# Mutating a nanobody against ribosomal protein bS6

The target is small ribosomal subunit protein bS6 from Actinomycetota, possibly a single domain of it: MMIGYEILLMLDPELPDDRQEEIVARVREGIEGSGGSWGAHDVWGRRRLAYEIDHKAEGVYHLLTFDAEPEALAEVSRVLKITDGVMRHLAVKRTEATGPARPLETRVEHRQDSEDQATPVG

The starting nanobody, numbered sequentially like the target rather than by an antibody scheme, is: QVQLQESGGGLVQAGGSLRLSCAASGSITDGQVAGWYRQAPGKQREFVAISYRGVTDYAGSVKGRFTISRDNAKNTVYLQMNSLEPEDTAVYYCNVLDPYDDYWGQGTQVTVSA

Computed backbone of the complex, before any changes:
């Protein structure tokens, strides 16, 4: 049972770039090794103003997108909780799975097919 | 471009409650990260709570006592603070993050007396 997930991963901003990429690569390896499908990796950078206002209180945000079985997500989450440099992470279920999803429970028929293109709030 | 304004701080006795509000001048969506941080005098700013796409997390010291929520129709982020302790005394800052920008409010003072 493959489900679309996101992980919002917050890393210590003092981690070297190659260490940050190593952490992300380990997540990818765990997902793909369990039969999952890697999606995307986006880095949300922080502006210099946040550091100038105070101190290094925030992390570097990495948004990881993939499809996996729930058990694979649980294992990745466990590893992240014990990984040095990982300040926190949030696991979020996407509204659709890998491939041409037909979310049977969330809609009664096909008429829901275009409403998720618009910004959900705005 | 987005401006954040915190309110709801004040003086409260230990065991009491406060609700902080963070009003944004622009639109806030679930696709943005919303959070609360706090800074006590002489200490580093520390994480309190985070919300992203309906999922939340908290610092261990406040878990079970504090609740972050958001009302995107009102462009507002909230922090409900219950069972307040003197250690919770700090300036509380609202934070909203998107892929390009990191927005902060000016902070609101919370003081918890014994």
């Amino acid at each position: 049972m493959m489900i679309g997930y996101e992980i919002l991963l917050m890393l210590d901003p003092e981690l070297p770039d190659d260490r940050q990429e190593e952490i992300v690569a380990r997540v990818r390896e765990g997902i793909e090794g369990s039969g999952g499908s890697w999606g995307a990796h986006d880095v949300w950078g922080r502006r210099r103003l946040a550091y100038e206002i105070d101190h290094k209180a925030e992390g570097v945000y990495h948004l990881l997108t993939f499809d996996a079985e729930p058990e694979a997500l649980a294992e990745v989450s466990r590893v992240l909780k014990i990984t040095d440099g990982v300040m926190r992470h949030l696991a979020v279920k996407r509204t659709e799975a890998t491939g041409p999803a037909r979310p049977l429970e969330t809609r009664v028929e096909h008429r829901q097919d275009s409403e998720d293109q618009a910004t959900p709030v705005g | 471009q987005v401006q954040l304004q915190e309110s709801g701080g004040g003086l409260v006795q230990a065991g009491g409650s406060l609700r902080l509000s963070c009003a944004a001048s622009g639109s806030i969506t679930d696709g943005q990260v919303a959070g609360w941080y706090r800074q006590a005098p002489g200490k580093q700013r520390e994480f309190v709570a985070i919300s992203y796409r309906g999922v939340t997390d908290y610092a261990g010291s406040v878990k079970g006592r504090f609740t972050i929520s958001r009302d995107n129709a009102k462009n507002t982020v909230y922090l409900q603070m219950n069972s307040l302790e003197p250690e919770d005394t700090a300036v509380y800052y609202c934070n909203v993050l998107d892929p390009y920008d990191d927005y902060w409010g000016q902070g609101t003072q919370v003081t918890v007396s014994a």

Every structure and every effect on binding described here is predicted by computation, not measured.

## T56D

Nanobody T56, in CDR2, only grazes target L90. Replacing it with aspartate is predicted to be neutral. The pose shifts, but the new side chain has the same marginal contact, suggesting that this position lies at the edge of the interface. The parent sequence is kept.

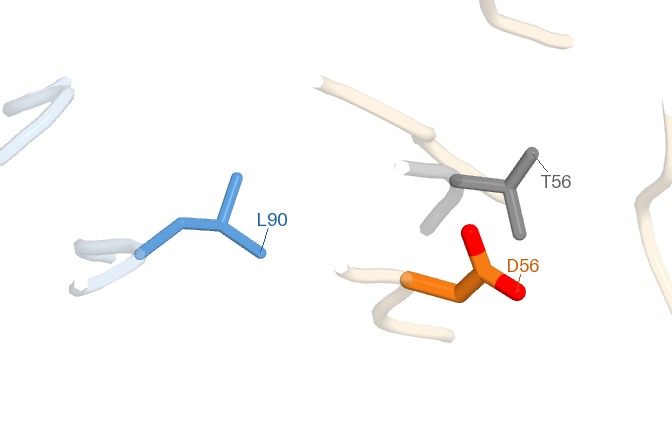
T56D beside target L90, with the old side chain gray, the new one orange and target residues blue. Each close-up shows one of several predicted models, with close polar atoms joined by dashes; the text follows the consensus of the predictions, so the two can differ.

## Y100W

In CDR3, Y100 lightly touches target R47. With tryptophan here, predicted affinity is essentially unchanged. The larger ring packs against R47 in a shifted pose, but the added contact brings no clear advantage, and tyrosine stays.

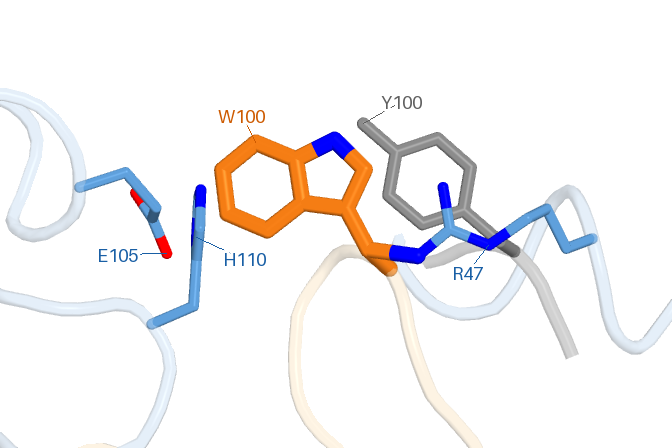
Y100W with target R47, E105 and H110.

## D101G

CDR3 residue D101 packs against target R47 and forms a salt bridge with it. Removing the side chain is predicted to be neutral. The binder repositions, and glycine hardly reaches R47. The salt bridge may be worth little, as is common when water competes for both charges. The mutation is not retained.

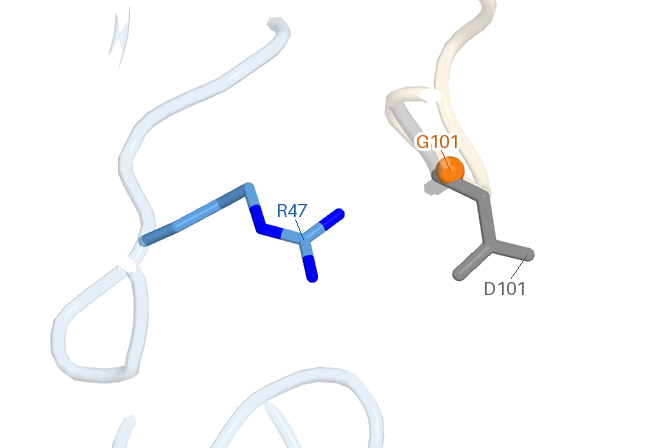
D101G near target R47, with the old binder laid onto the new pose.

## L97F

L97, also in CDR3, rests on the aromatic target residues W44 and Y61. Phenylalanine is predicted to leave binding about the same. It keeps both contacts as the pose adjusts, so either hydrophobic side chain seems able to cover this patch. Leucine remains.

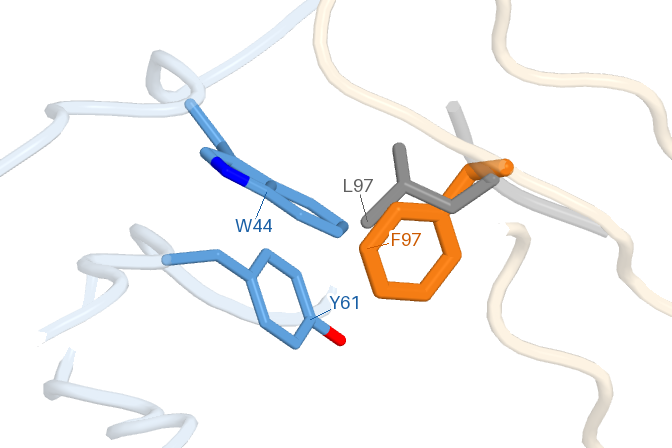
L97F with target W44 and Y61, the old binder laid onto the new pose.

## Y52H

Y52 in CDR2 hydrogen-bonds to target E6 and packs against target L8, L63 and V92. Histidine is predicted to destabilize the complex greatly and is rejected. The pose changes, and only the L8 contact survives. The shorter, more polar ring probably cannot both fill the hydrophobic surface and reach the glutamate.

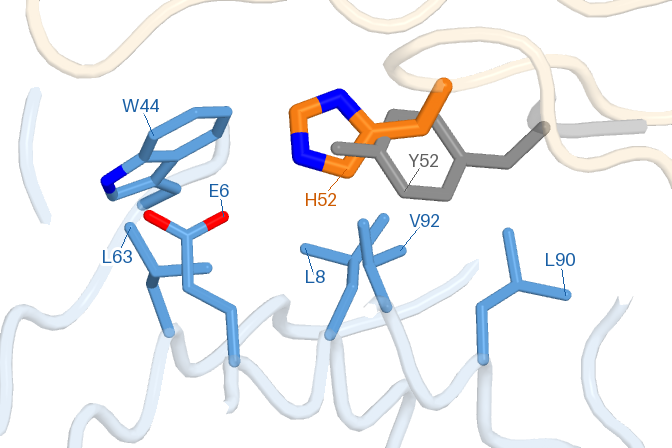
Y52H among target E6, L8, W44, L63, L90 and V92.

## D57M

CDR2 residue D57 packs against target L90. On mutation to methionine, predicted affinity decreases, so aspartate stays. Methionine merely brushes target H89 and L90, and in the altered pose nanobody I50 loses its own contact with L90. A hydrophobic side chain might seem a better neighbor for leucine, but this one appears to disturb the existing packing.

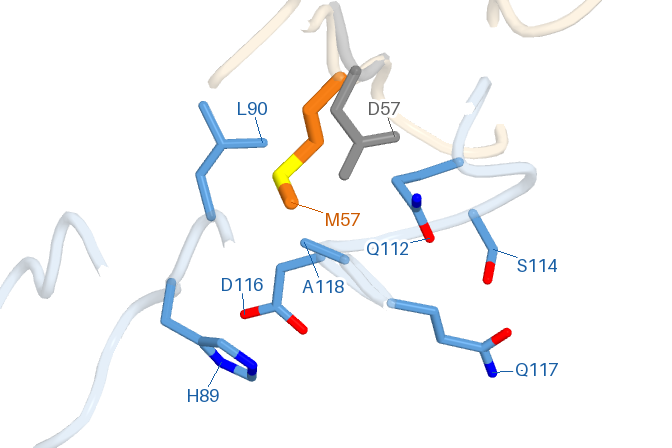
D57M near target H89 and L90, with the old binder laid onto the new pose.

## D101N

This mutant replaces D101, the salt-bridge partner of target R47, with an uncharged residue of similar shape. The change is predicted to be neutral and is not kept. In a shifted pose, asparagine only skims target G45 and R47. As with glycine, the result suggests that the negative charge is dispensable.

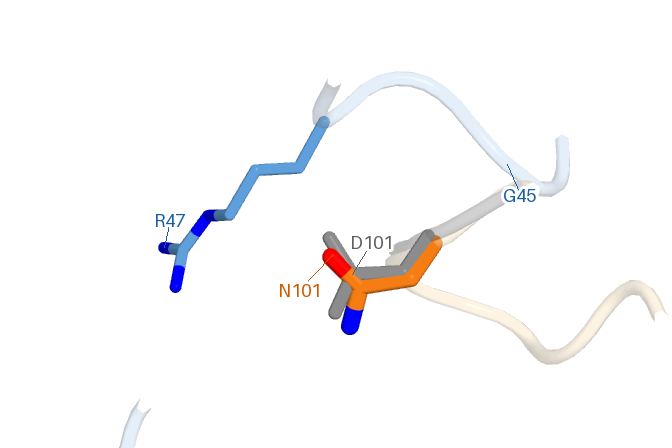
D101N near target G45 and R47, with the old binder laid onto the new pose.

## D102Q

D102 in CDR3 lies close to the like charge of target E58. Substituting glutamine has no appreciable effect on predicted affinity. The pose moves, leaving Q102 in faint contact with target G45 and R48. Any repulsion relieved is perhaps small or offset by the rearrangement, and the parent sequence stands.

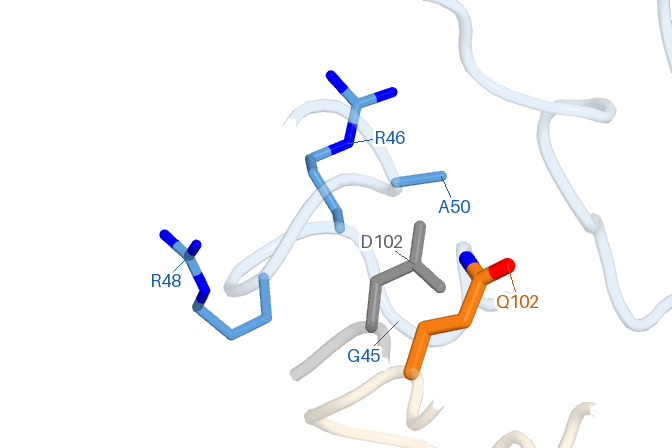
D102Q with target G45, R46, R48 and A50.

## L97G

Here glycine replaces the CDR3 leucine that covers target W44 and Y61. The mutation is predicted to weaken binding severely and is discarded. The binder shifts, the Y61 contact disappears, and G97 scarcely touches target W44 and R47. Since phenylalanine is tolerated, the likely requirement is hydrophobic bulk, although glycine may also loosen the loop.

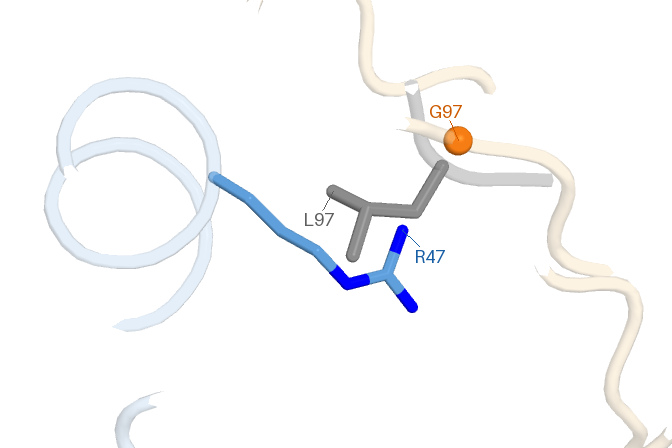
L97G near target R47, with the old binder laid onto the new pose.

## T56I

T56, with its slight contact to target L90, now becomes isoleucine. This is predicted to be neutral. The pose shifts, and I56 makes no consistent contact with the target. Neither a charged nor a hydrophobic replacement matters much, as expected of a peripheral position, and threonine is kept.

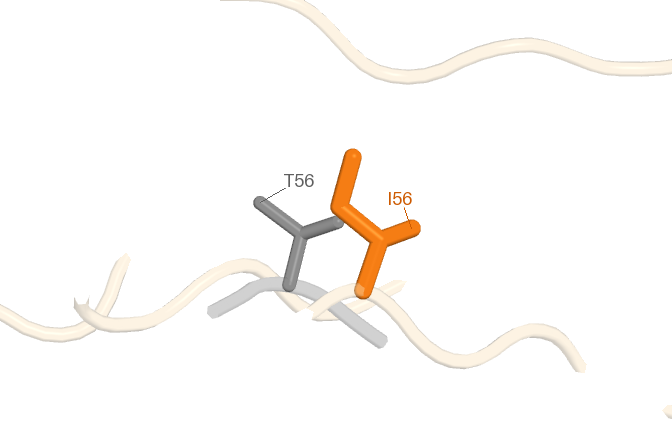
T56I, with no target residue close enough to be drawn.

## G31S

G31 in CDR1 just reaches target W44. Serine leaves predicted affinity about where it was. Despite a change in pose, the contact remains tenuous, so the small added side chain seems to find nothing to engage. The parent sequence is unchanged.

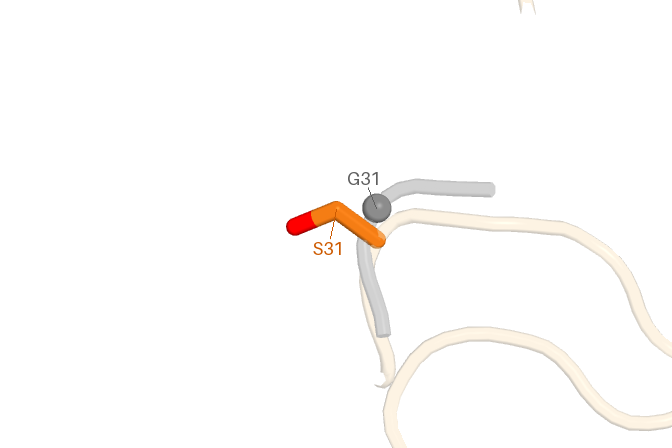
G31S, with no target residue near enough to be shown.

## P99R

P99 in CDR3 packs against target W44. Arginine is predicted to stabilize the complex, and this mutant becomes the parent sequence. In the new pose, R99 still lies on W44, while adding a salt bridge to target D42 and a backbone hydrogen bond with target G45. Arginine's long stem and charged tip suit an aromatic ring next to an acid. Replacing proline also frees a backbone NH and relaxes a constraint on the loop, which may help.

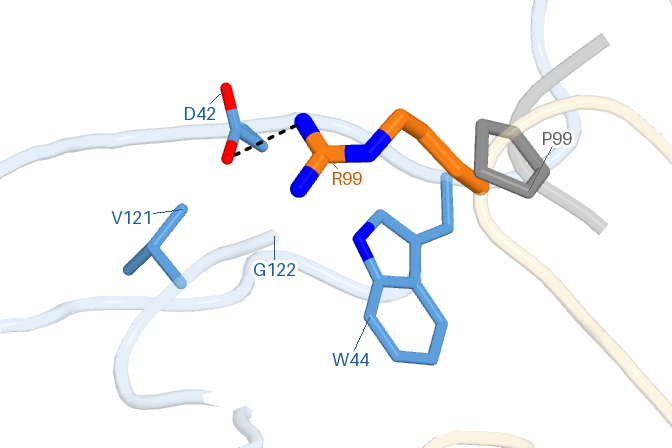
P99R with target D42, W44, V121 and G122.

## V55G

CDR2 residue V55 sits against target L90 and V92. Relative to the parent sequence, which now carries R99, glycine is predicted to be strongly deleterious and is rejected. The mutant cannot be placed reliably on the target, so its contacts are unknown. Loss of valine's hydrophobic packing is a plausible cause.

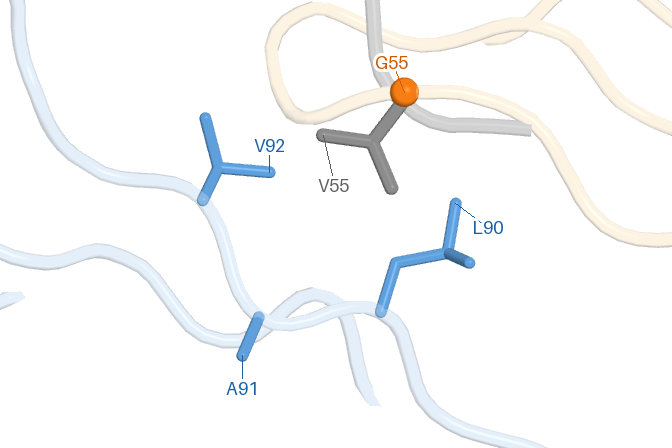
V55G with target L90, A91 and V92, the mutant laid onto the earlier design's pose.

## D101W

In the current parent sequence, D101 makes only glancing contact with target R48. Tryptophan is predicted to strengthen binding and is carried forward alongside R99. Its ring packs against target R47, R48 and L49. Elsewhere, nanobody framework residue R45 gains a salt bridge to target E52, L97 packs against target G45, and D98 forms a backbone hydrogen bond with that same glycine.

Glycine and asparagine, tried before P99R, offered little surface here. A broad ring can lie along arginine stems and a leucine, and probably helps seat CDR3 against this target loop.

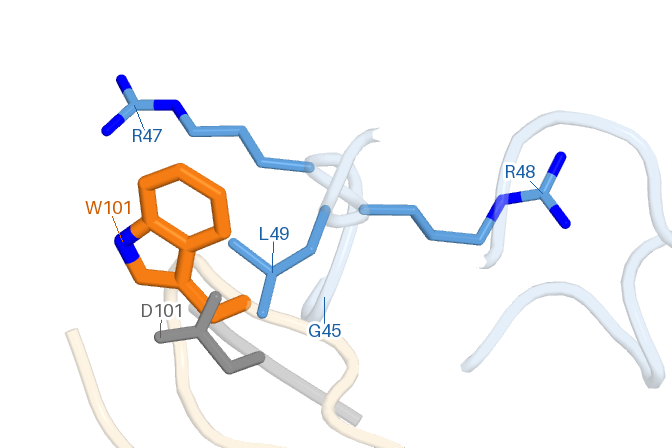
D101W with target G45, R47, R48 and L49.

## V33N

V33 in CDR1 packs against target L8 and W44. With asparagine in its place, predicted affinity decreases sharply, and valine is retained. N33 keeps the L8 contact but loses W44. Nanobody L97 also loses its packing on target G45, and D102 its packing on target R48. A polar amide is probably a poor fit for this hydrophobic spot, with effects that spread to CDR3.

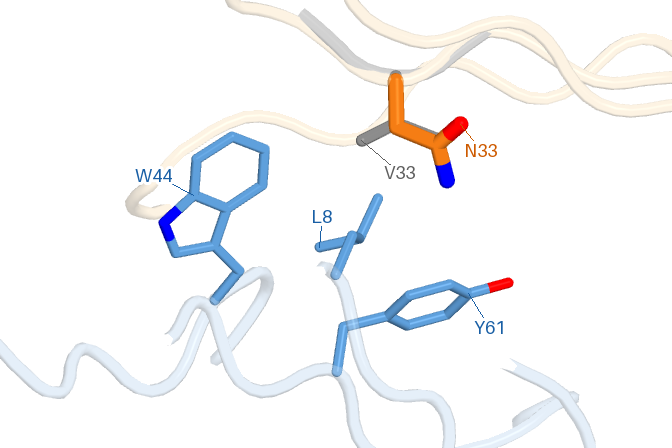
V33N with target L8, W44 and Y61.

## D102A

D102 now packs against target G45 and R48 and shares a backbone hydrogen bond with target R47. Alanine is predicted to weaken binding, so it is not adopted. The pose shifts and A102 only grazes target L49. Nanobody R45 loses its salt bridge to target E52 and its packing on target E58, while L97 leaves target G45.

Glutamine was tolerated in the starting design, so the charge need not be the explanation. Alanine may be too small, or the position may matter more now that CDR3 has rearranged.

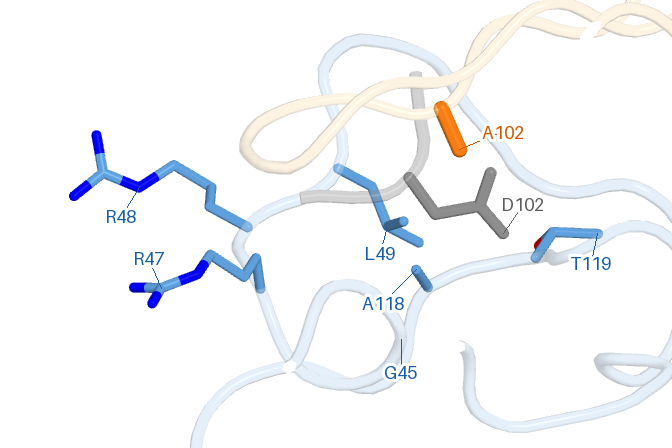
D102A near target G45, R47, R48 and L49.

## R99Q

Nanobody R99 engages target D42 by a salt bridge, W44 by packing and G45 through the backbone. Glutamine is predicted to destabilize the complex, and arginine stays. Q99 keeps only the W44 contact, and nanobody D102 no longer packs on target R48. A shorter, neutral side chain cannot form the salt bridge, which may help hold the loop in place.

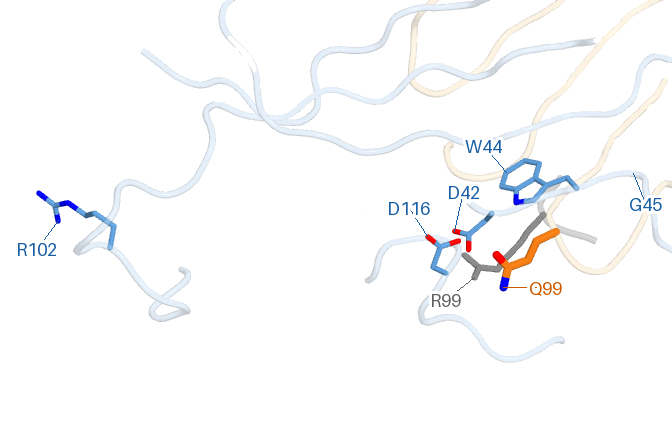
R99Q with target D42, W44 and G45.

## R99F

Phenylalanine now replaces R99 and its contacts with target D42, W44 and G45. This mutation is predicted to be strongly deleterious and is rejected. In a shifted pose, F99 retains the W44 packing and the G45 backbone bond, but presses against D42 with no charge to offer. The salt bridge from nanobody R45 to target E52 is lost, as is the packing of nanobody D102 on target G45. Covering a carboxylate with a nonpolar ring probably costs more than leaving it unpaired, as glutamine does.

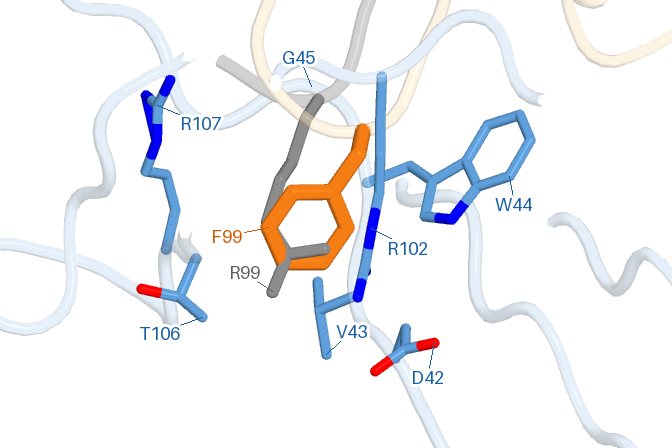
R99F with target D42, V43, W44 and G45.

## What the predictions favor

The best design carries P99R and D101W. It is predicted to bind far more strongly than the starting nanobody, and its interface is modelled with confidence.

Its sequence is: QVQLQESGGGLVQAGGSLRLSCAASGSITDGQVAGWYRQAPGKQREFVAISYRGVTDYAGSVKGRFTISRDNAKNTVYLQMNSLEPEDTAVYYCNVLDRYWDYWGQGTQVTVSA

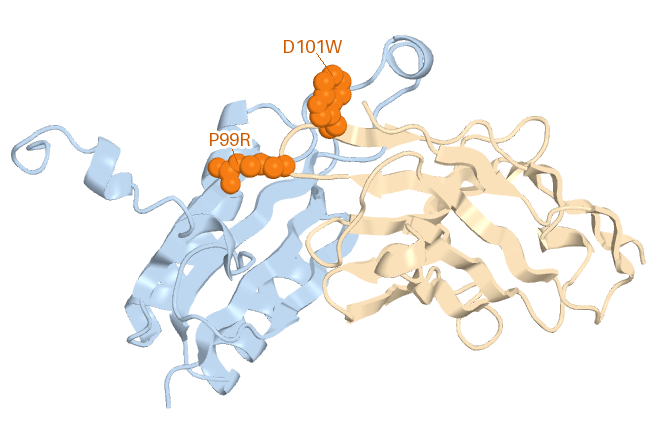
The final complex, with the target pale blue, the binder pale orange and the side chains that differ from the start as orange spheres.

The predictions favor hydrophobic coverage of the target's strands. On the nanobody, this means valine at 33 against target L8 and W44, valine at 55 against target L90 and V92, and leucine or phenylalanine at 97 against target W44 and Y61. Tyrosine at 52 combines such packing with a hydrogen bond to target E6. The smaller or more polar replacements tried at these positions all bring large predicted losses.

In CDR3, the predictions favor arginine at 99, pairing with target D42 while lying on W44, and a large aromatic residue at 101 against the target loop from R47 to L49. Backbone hydrogen bonds to target G45, R46 and R47 accompany this arrangement. Nanobody R45 and R53 form salt bridges with target glutamates, though neither is tested by mutation.

Changes to avoid include an uncharged residue at nanobody position 99, especially a nonpolar ring, along with alanine at 102 and methionine at 57. Positions 31, 56 and 100 tolerate the substitutions tried, with no predicted gain.